Tuning a nanobody against clostridial BamE

The surface this nanobody covers on BamE, an outer membrane protein assembly factor from Clostridia, is a short helix with both polar and hydrophobic side chains, plus the loops beside it. Every structure and outcome here is computed, not measured.

Target: MKEFVWKHKKLTVIGFAILFFFSRNIIIHTFSTEKWEKYPENRVDMVDDLLEKNELLGMTKQEVFLLLGQPTENAYFKTENNMVYYLGPERGLIRIDSEWLVLEIQENRVSKVDICRD

Starting nanobody: EVQLVESGGGLVQPGGSLRLSCAASGRTSSIRSMAWFRQAPGQEREFVAGINWKTGVSLYADSVRGRFTNSRDNSKNTLYLQMNSLRAEDTAVYYCAAAENGDYDDVYDVEAWDYWGQGTLVTVSS

Structure prediction before any mutation:
């Protein structure tokens, strides 16, 4: 039956396309220190996964450095008492500003975690 | 309070492999991070690899990235360094280090680390 075979081929192609799409989406949004260091412009895609899997509050500066690497140099939000990481272009339809991860430090512990837009 | 004992050093040919161990004892529940440093003759100690003890994530010096791998055994409070594709320039005394308070900005600085082992010699030579 040609219609039966044709329908099964079409469903197979659709199934593959759906699996490929979800597989790429999972990879893009999964945090790893390697991707974080290599692709700073794409950190916006993985920062939610980072925050979900890692309790940054209470970490020392050393623990943060071992997880996220070097803080962004010359960052606008940098103060004496924080660690700042560039996340890339802001998420959404109109991407004018950038997003930043700002970790406030008190007594050598992360006391506040914010995502800021410039 | 925290004692670190390295083992596994020895003589190996270029391209060979070694696995170093660092057993932690004493007040090990206070350890927040651990690292490997190395010191070649006439050189300063240099950072090789560090590990966030809670997450198990490691940071590597550029000179060893891709060749060396940290791993840990939480049940034994032991840090391992798997060293592959060894080169003559890897010849050094390797030191294990640990930090409990972690109030230092720079993990590459020896002052960032509170406890040190005695070292184990690795020689890479034909």
């Amino acid at each position: 039956m040609k219609e039966f075979v044709w329908k099964h081929k079409k469903l197979t192609v659709i199934g593959f396309a759906i699996l490929f799409f979800f597989s790429r989406n999972i990879i893009i949004h999964t945090f790893s220190t390697e991707k974080w260091e290599k692709y700073p412009e794409n950190r916006v895609d993985m920062v939610d996964d980072l925050l979900e899997k890692n309790e940054l509050l209470g970490m020392t500066k050393q623990e943060v450095f071992l997880l996220l690497g070097q803080p962004t140099e010359n960052a606008y939000f940098k103060t004496e008492n924080n660690m700042v990481y560039y996340l890339g272009p802001e998420r959404g339809l109109i991407r004018i500003d950038s997003e930043w991860l700002v970790l406030e430090i008190q007594e050598n512990r992360v006391s506040k975690v914010d995502i800021c837009r410039d | 309070e925290v004692q670190l004992v390295e083992s596994g050093g020895g003589l190996v040919q270029p391209g060979g492999s070694l696995r170093l161990s660092c057993a932690a004892s004493g007040r090990t529940s206070s350890i927040r991070s651990m690292a490997w440093f190395r010191q070649a003759p006439g050189q300063e100690r240099e950072f090789v690899a560090g590990i966030n003890w809670k997450t198990g994530v490691s940071l590597y010096a550029d000179s060893v990235r891709g060749r060396f791998t940290n791993s840990r055994d939480n049940s034994k409070n032991t840090l391992y360094l798997q060293m592959n594709s060894l080169r003559a320039e890897d010849t050094a005394v390797y030191y294990c280090a640990a930090a409990e308070n972690g109030d230092y900005d720079d993990v590459y600085d020896v002052e960032a680390w509170d406890y040190w082992g005695q070292g184990t010699l690795v020689t890479v030579s034909s």

Numbering is sequential along each chain, with no antibody scheme. Each candidate is built from the best design so far, initially the starting nanobody, and all swaps are in the binder.

Arg32Glu and Asn52Trp come first. Arg32 in CDR1 rests on target Thr60 and forms a salt bridge with Glu63, whose backbone is hydrogen bonded to Asn52 in CDR2. The predicted verdict is a far worse binder, with no reliable placement on BamE. An acid facing Glu63 and an indole replacing a small amide are both plausible causes.

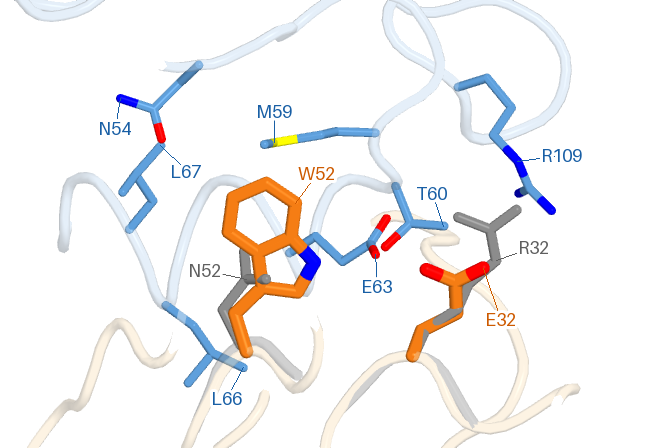
Arg32Glu and Asn52Trp overlaid on the earlier pose near target Thr60, Glu63 and Arg109, with old side chains gray, new ones orange and target residues blue. The close-ups each come from a single predicted structure, whose polar contacts are dashed; the text follows the consensus of the predictions, so the two can differ.

Gly102Tyr and Tyr104Met both sit in CDR3, where the Gly102 backbone bonds to target Asn108 and Tyr104 grazes Gln62. The pair is predicted to impair binding severely. The model cannot place the variant with confidence, perhaps because the loop needs glycine's compactness or the ring at 104.

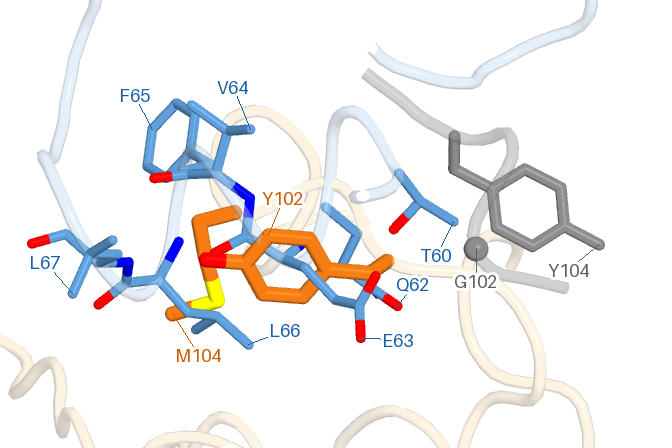
Gly102Tyr and Tyr104Met overlaid on the earlier pose by target Gln62, Glu63 and Phe65.

Asp105Met and Trp113Leu alter CDR3 residues that lean on target Lys61 and Gln62, respectively. They are likely very detrimental to binding. No dependable complex emerges, though losing either an acid beside a lysine or a broad aromatic face could matter.

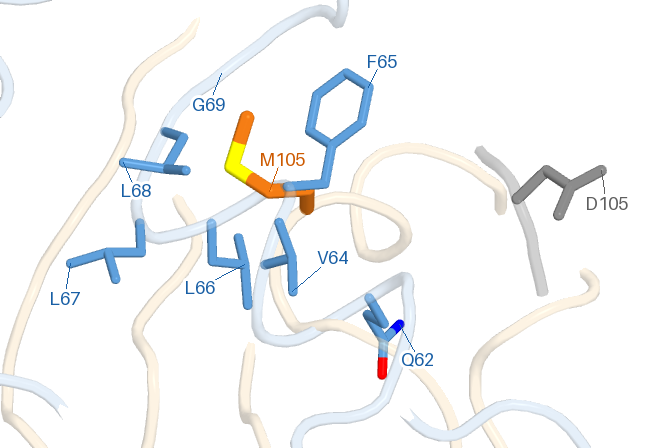
Asp105Met overlaid on the earlier pose near target Gln62, Phe65 and Leu66.

Ser33Asn replaces a CDR1 hydroxyl bonded to target Gln62, and Val107Tyr replaces a CDR3 residue nestled against Phe65 and Leu66. Set against the best design so far, predicted binding is far inferior. The docking is uncertain; both swaps add bulk, so crowding is a reasonable guess.

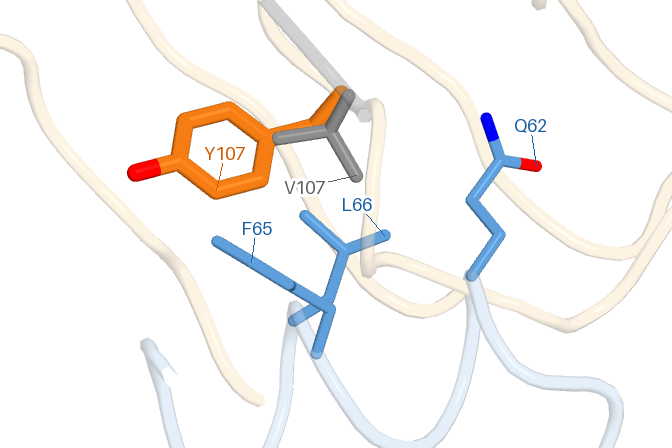
Val107Tyr overlaid on the earlier pose beside target Gln62, Phe65 and Leu66.

Ser58Asn changes a CDR2 residue that just brushes target Leu66, while Asp105Arg changes the acid next to Lys61. This is probably a much worse binder, and its position on BamE is unresolved. Arginine could repel Lys61, but both replacements tried at 105 remove the acid, which may be the simpler explanation.

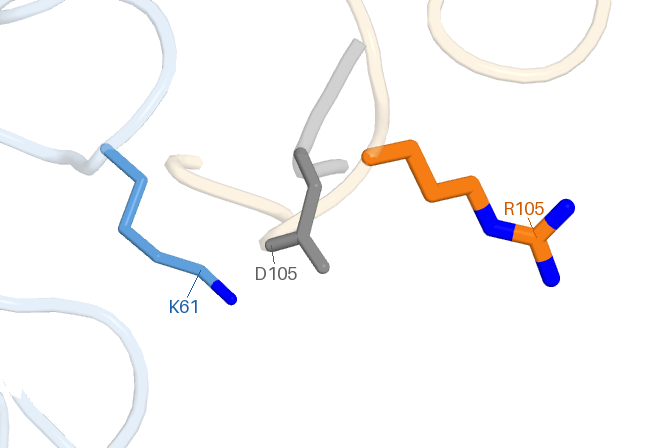
Asp105Arg overlaid on the earlier pose beside target Lys61.

Val57Ile enlarges a CDR2 side chain lying on target Leu67, and Trp113Gln removes the ring against Gln62. Together they weaken predicted binding. Without a trustworthy structure, I can only suspect limited room at 57 or the missing tryptophan.

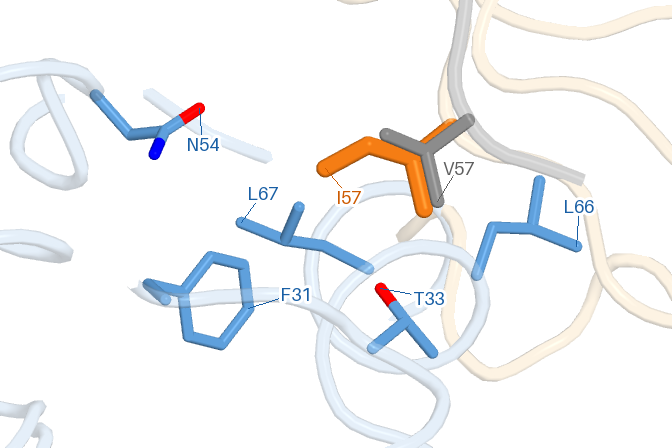
Val57Ile overlaid on the earlier pose near target Thr33, Leu66 and Leu67.

Ser33Thr and Ala112Gly involve residues that both hydrogen bond to target Gln62, the CDR3 alanine through its backbone. They are likely beneficial for binding, and this candidate becomes the best design so far. Both bonds survive, binder Thr33 also fits against Gln62, Glu63 and Leu66, and binder Asn101 gains a bond to target Arg109. Threonine may fill a small gap while keeping the hydroxyl, and glycine may let CDR3 settle.

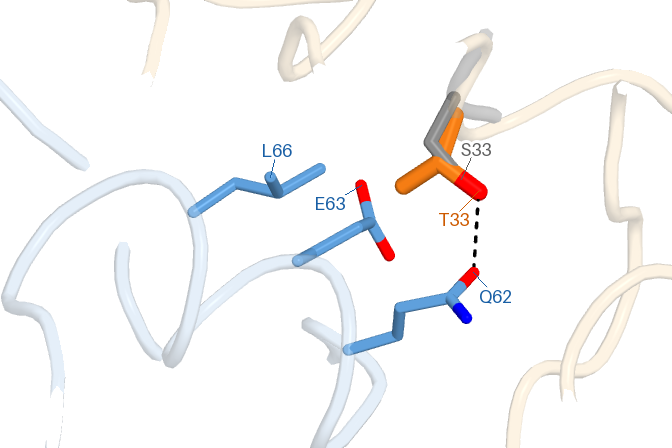
Ser33Thr with target Gln62, Glu63 and Leu66.

Val57Ala trims a side chain now touching the target's Thr33 and Leu67, and Asn101Asp charges the CDR3 residue bonded to Arg109. Predicted binding is far superior to the best design so far, so both swaps are carried forward. Ala57 keeps the Leu67 contact, Asp101 makes a salt bridge with Arg109 and a hydrogen bond to Asn108, and binder Arg32 settles back onto Thr60. Charge pairing or relief of crowding could account for the gain.

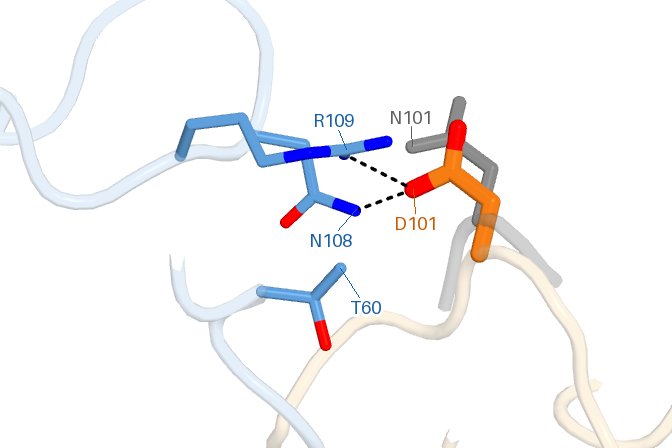
Asn101Asp with target Thr60, Asn108 and Arg109.

Thr33Arg replaces the threonine tucked against target Gln62, Glu63 and Leu66, and Asp106Glu lengthens a CDR3 residue that skims Gln62. The result is probably a far worse binder. No clear binding mode appears; arginine may be too long for this spot, despite the nearby acid.

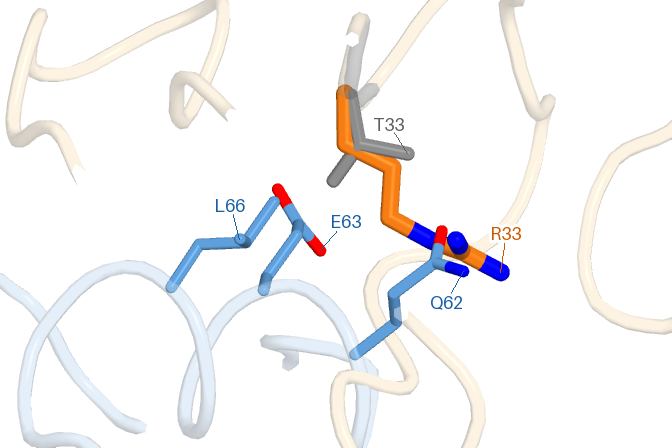
Thr33Arg overlaid on the earlier pose among target Gln62, Glu63 and Leu66.

Thr33Ser and Asp101Asn restore the starting residues at the Gln62 and Arg109 contacts on the target. The pair doesn't appreciably move predicted binding, and Thr33 and Asp101 stay. Ser33 still bonds to Gln62 but touches less of the helix, Asn101 trades the salt bridge for a hydrogen bond, and binder Arg32 leaves Thr60. This variant differs from the start only by Ala57 and Gly112, so those two together appear sufficient for most of the gain.

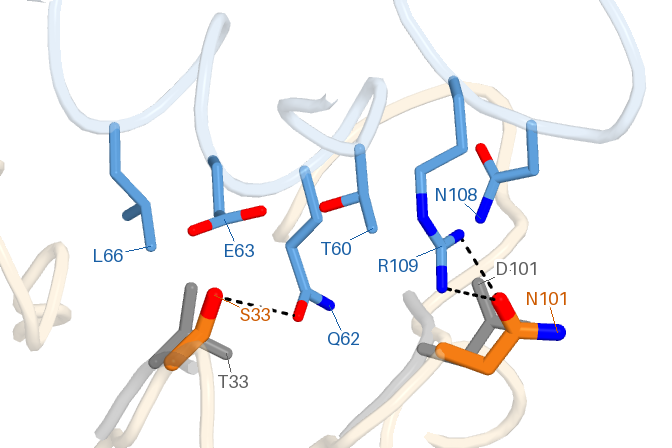
Thr33Ser and Asp101Asn with target Gln62, Glu63, Leu66, Asn108 and Arg109.

Arg32Lys changes the partner of target Glu63, and Gly102Phe changes a glycine whose backbone now bonds to both Asn108 and the Gln62 backbone. They are likely highly detrimental to binding, and the model finds no convincing arrangement. Lysine keeps the charge, so I suspect the ring at 102, although arginine's shape may also count.

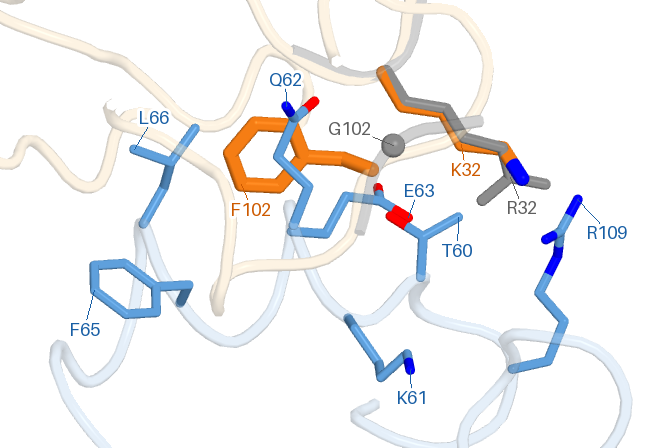
Arg32Lys and Gly102Phe overlaid on the earlier pose near target Gln62, Glu63 and Arg109.

Thr33Ser shrinks the residue bonded to target Gln62, this time with Asn52Leu at the contact with the Glu63 backbone. Against the best design so far, computed binding is inferior. Ser33 keeps its bond but loses its packing, while Leu52 lies on Glu63 and Leu67 without a hydrogen bond. Since serine was tolerated before, losing the amide at 52 is the likelier cause.

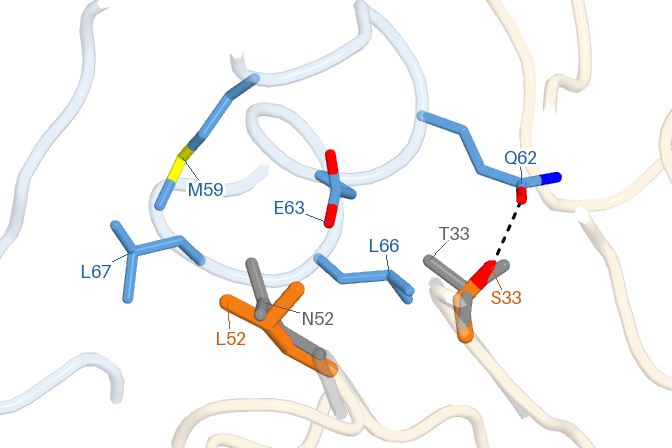
Thr33Ser and Asn52Leu with target Gln62, Glu63, Leu66 and Leu67.

Lys54Asn alters a CDR2 residue in glancing contact with target Glu55, and Gly102His alters the glycine bridging Gln62 and Asn108. This is probably a much worse binder. Asn54 only grazes Glu63, and His102 keeps the Asn108 bond but loses the one to the Gln62 backbone. As with tyrosine and phenylalanine, a ring here plausibly prevents a close approach to the helix.

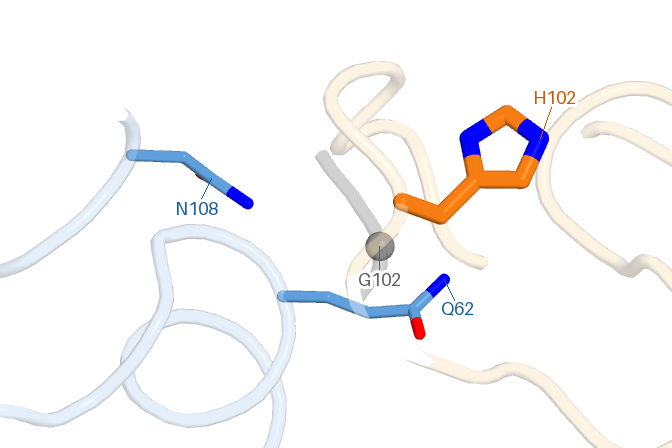
Gly102His with target Gln62 and Asn108.

Asp103Val removes a CDR3 acid that now forms a salt bridge with target Lys61, and Gly112Ile adds a side chain where the backbone bonds to Gln62. The pair impairs predicted binding. Val103 hardly reaches Lys61 or Asn108, and Ile112 touches Gln62 without the hydrogen bond. Hydrophobic contact seems a poor substitute for these polar links.

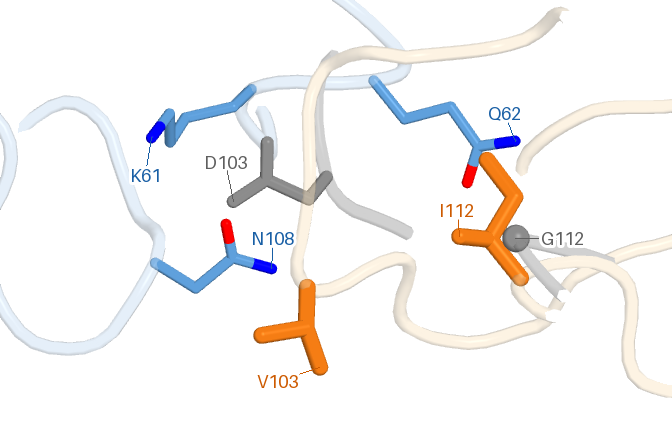
Asp103Val and Gly112Ile with target Lys61, Gln62 and Asn108.

Thr33Phe replaces the hydroxyl bonded to target Gln62, and Asp101Ala removes the link to Asn108 and Arg109. They are likely very harmful to binding, and no reliable complex is modelled. Position 33 may lack room for a ring, and alanine cannot make the side-chain bonds available to aspartate or asparagine.

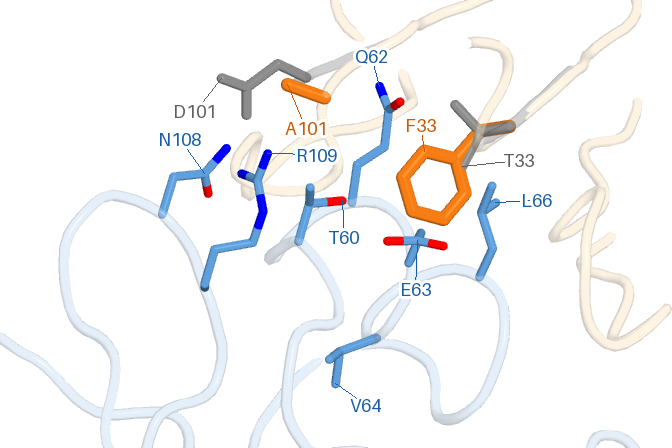
Thr33Phe and Asp101Ala overlaid on the earlier pose near target Gln62, Leu66, Asn108 and Arg109.

Tyr104Arg replaces a ring now seated among target Lys61, Phe65, Pro71 and Met83, while Gly112Leu revisits the backbone contact with Gln62. Predicted binding is inferior to the best design so far. Arg104 merely brushes Lys61 and Gln62, Leu112 loses the hydrogen bond, and binder Asp103 trades its Lys61 salt bridge for a backbone bond. A cation probably suits this largely hydrophobic patch poorly, and bulk at 112 may displace the loop.

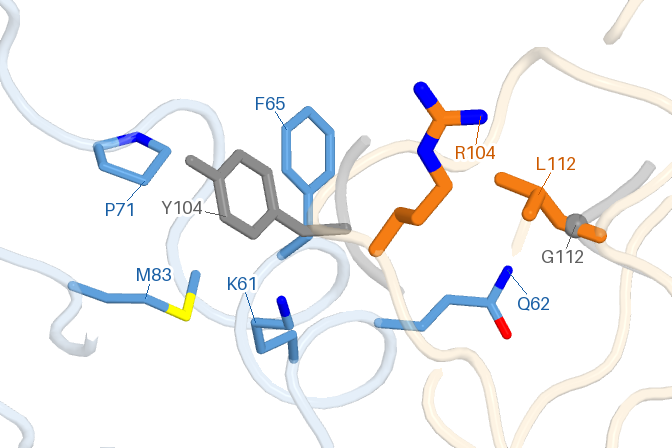
Tyr104Arg and Gly112Leu with target Lys61, Gln62, Phe65, Pro71 and Met83.

The best design overall carries Ser33Thr, Val57Ala, Asn101Asp and Ala112Gly. It is predicted to bind far better than the start, with moderate confidence in the modelled interface.

Final nanobody: EVQLVESGGGLVQPGGSLRLSCAASGRTSSIRTMAWFRQAPGQEREFVAGINWKTGASLYADSVRGRFTNSRDNSKNTLYLQMNSLRAEDTAVYYCAAAEDGDYDDVYDVEGWDYWGQGTLVTVSS

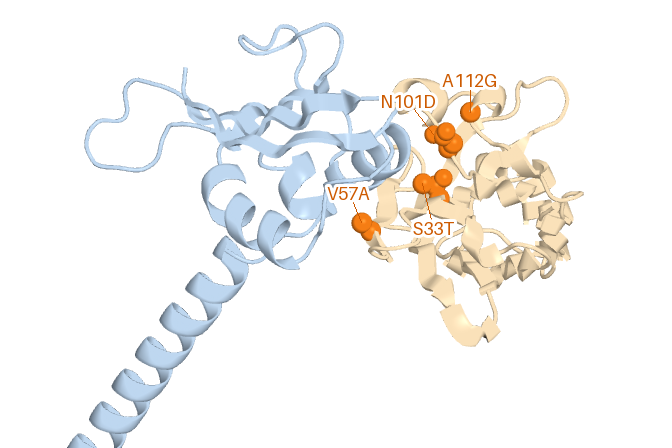
The final complex, with BamE pale blue, the nanobody pale orange and side chains that differ from the start as orange spheres.

The predictions favor a binder that fits closely around target Gln62, with a small hydroxyl residue at binder position 33, glycines at 102 and 112, and Trp113 alongside. They favor Arg32 and Asn52 facing target Glu63, acidic Asp103 and Asp105 near Lys61, and either aspartate or asparagine at 101 for Asn108 and Arg109. On the hydrophobic side, the favored design puts a small alanine at 57 against target Leu67, with binder Leu59, Tyr104, Val107 and Tyr108 around Phe65. Because the swaps came in pairs, these individual preferences are inferences. The things to avoid are bulk at 33, 102 and 112, reversed charges, and hydrophobic replacements for residues that hydrogen bond to the target.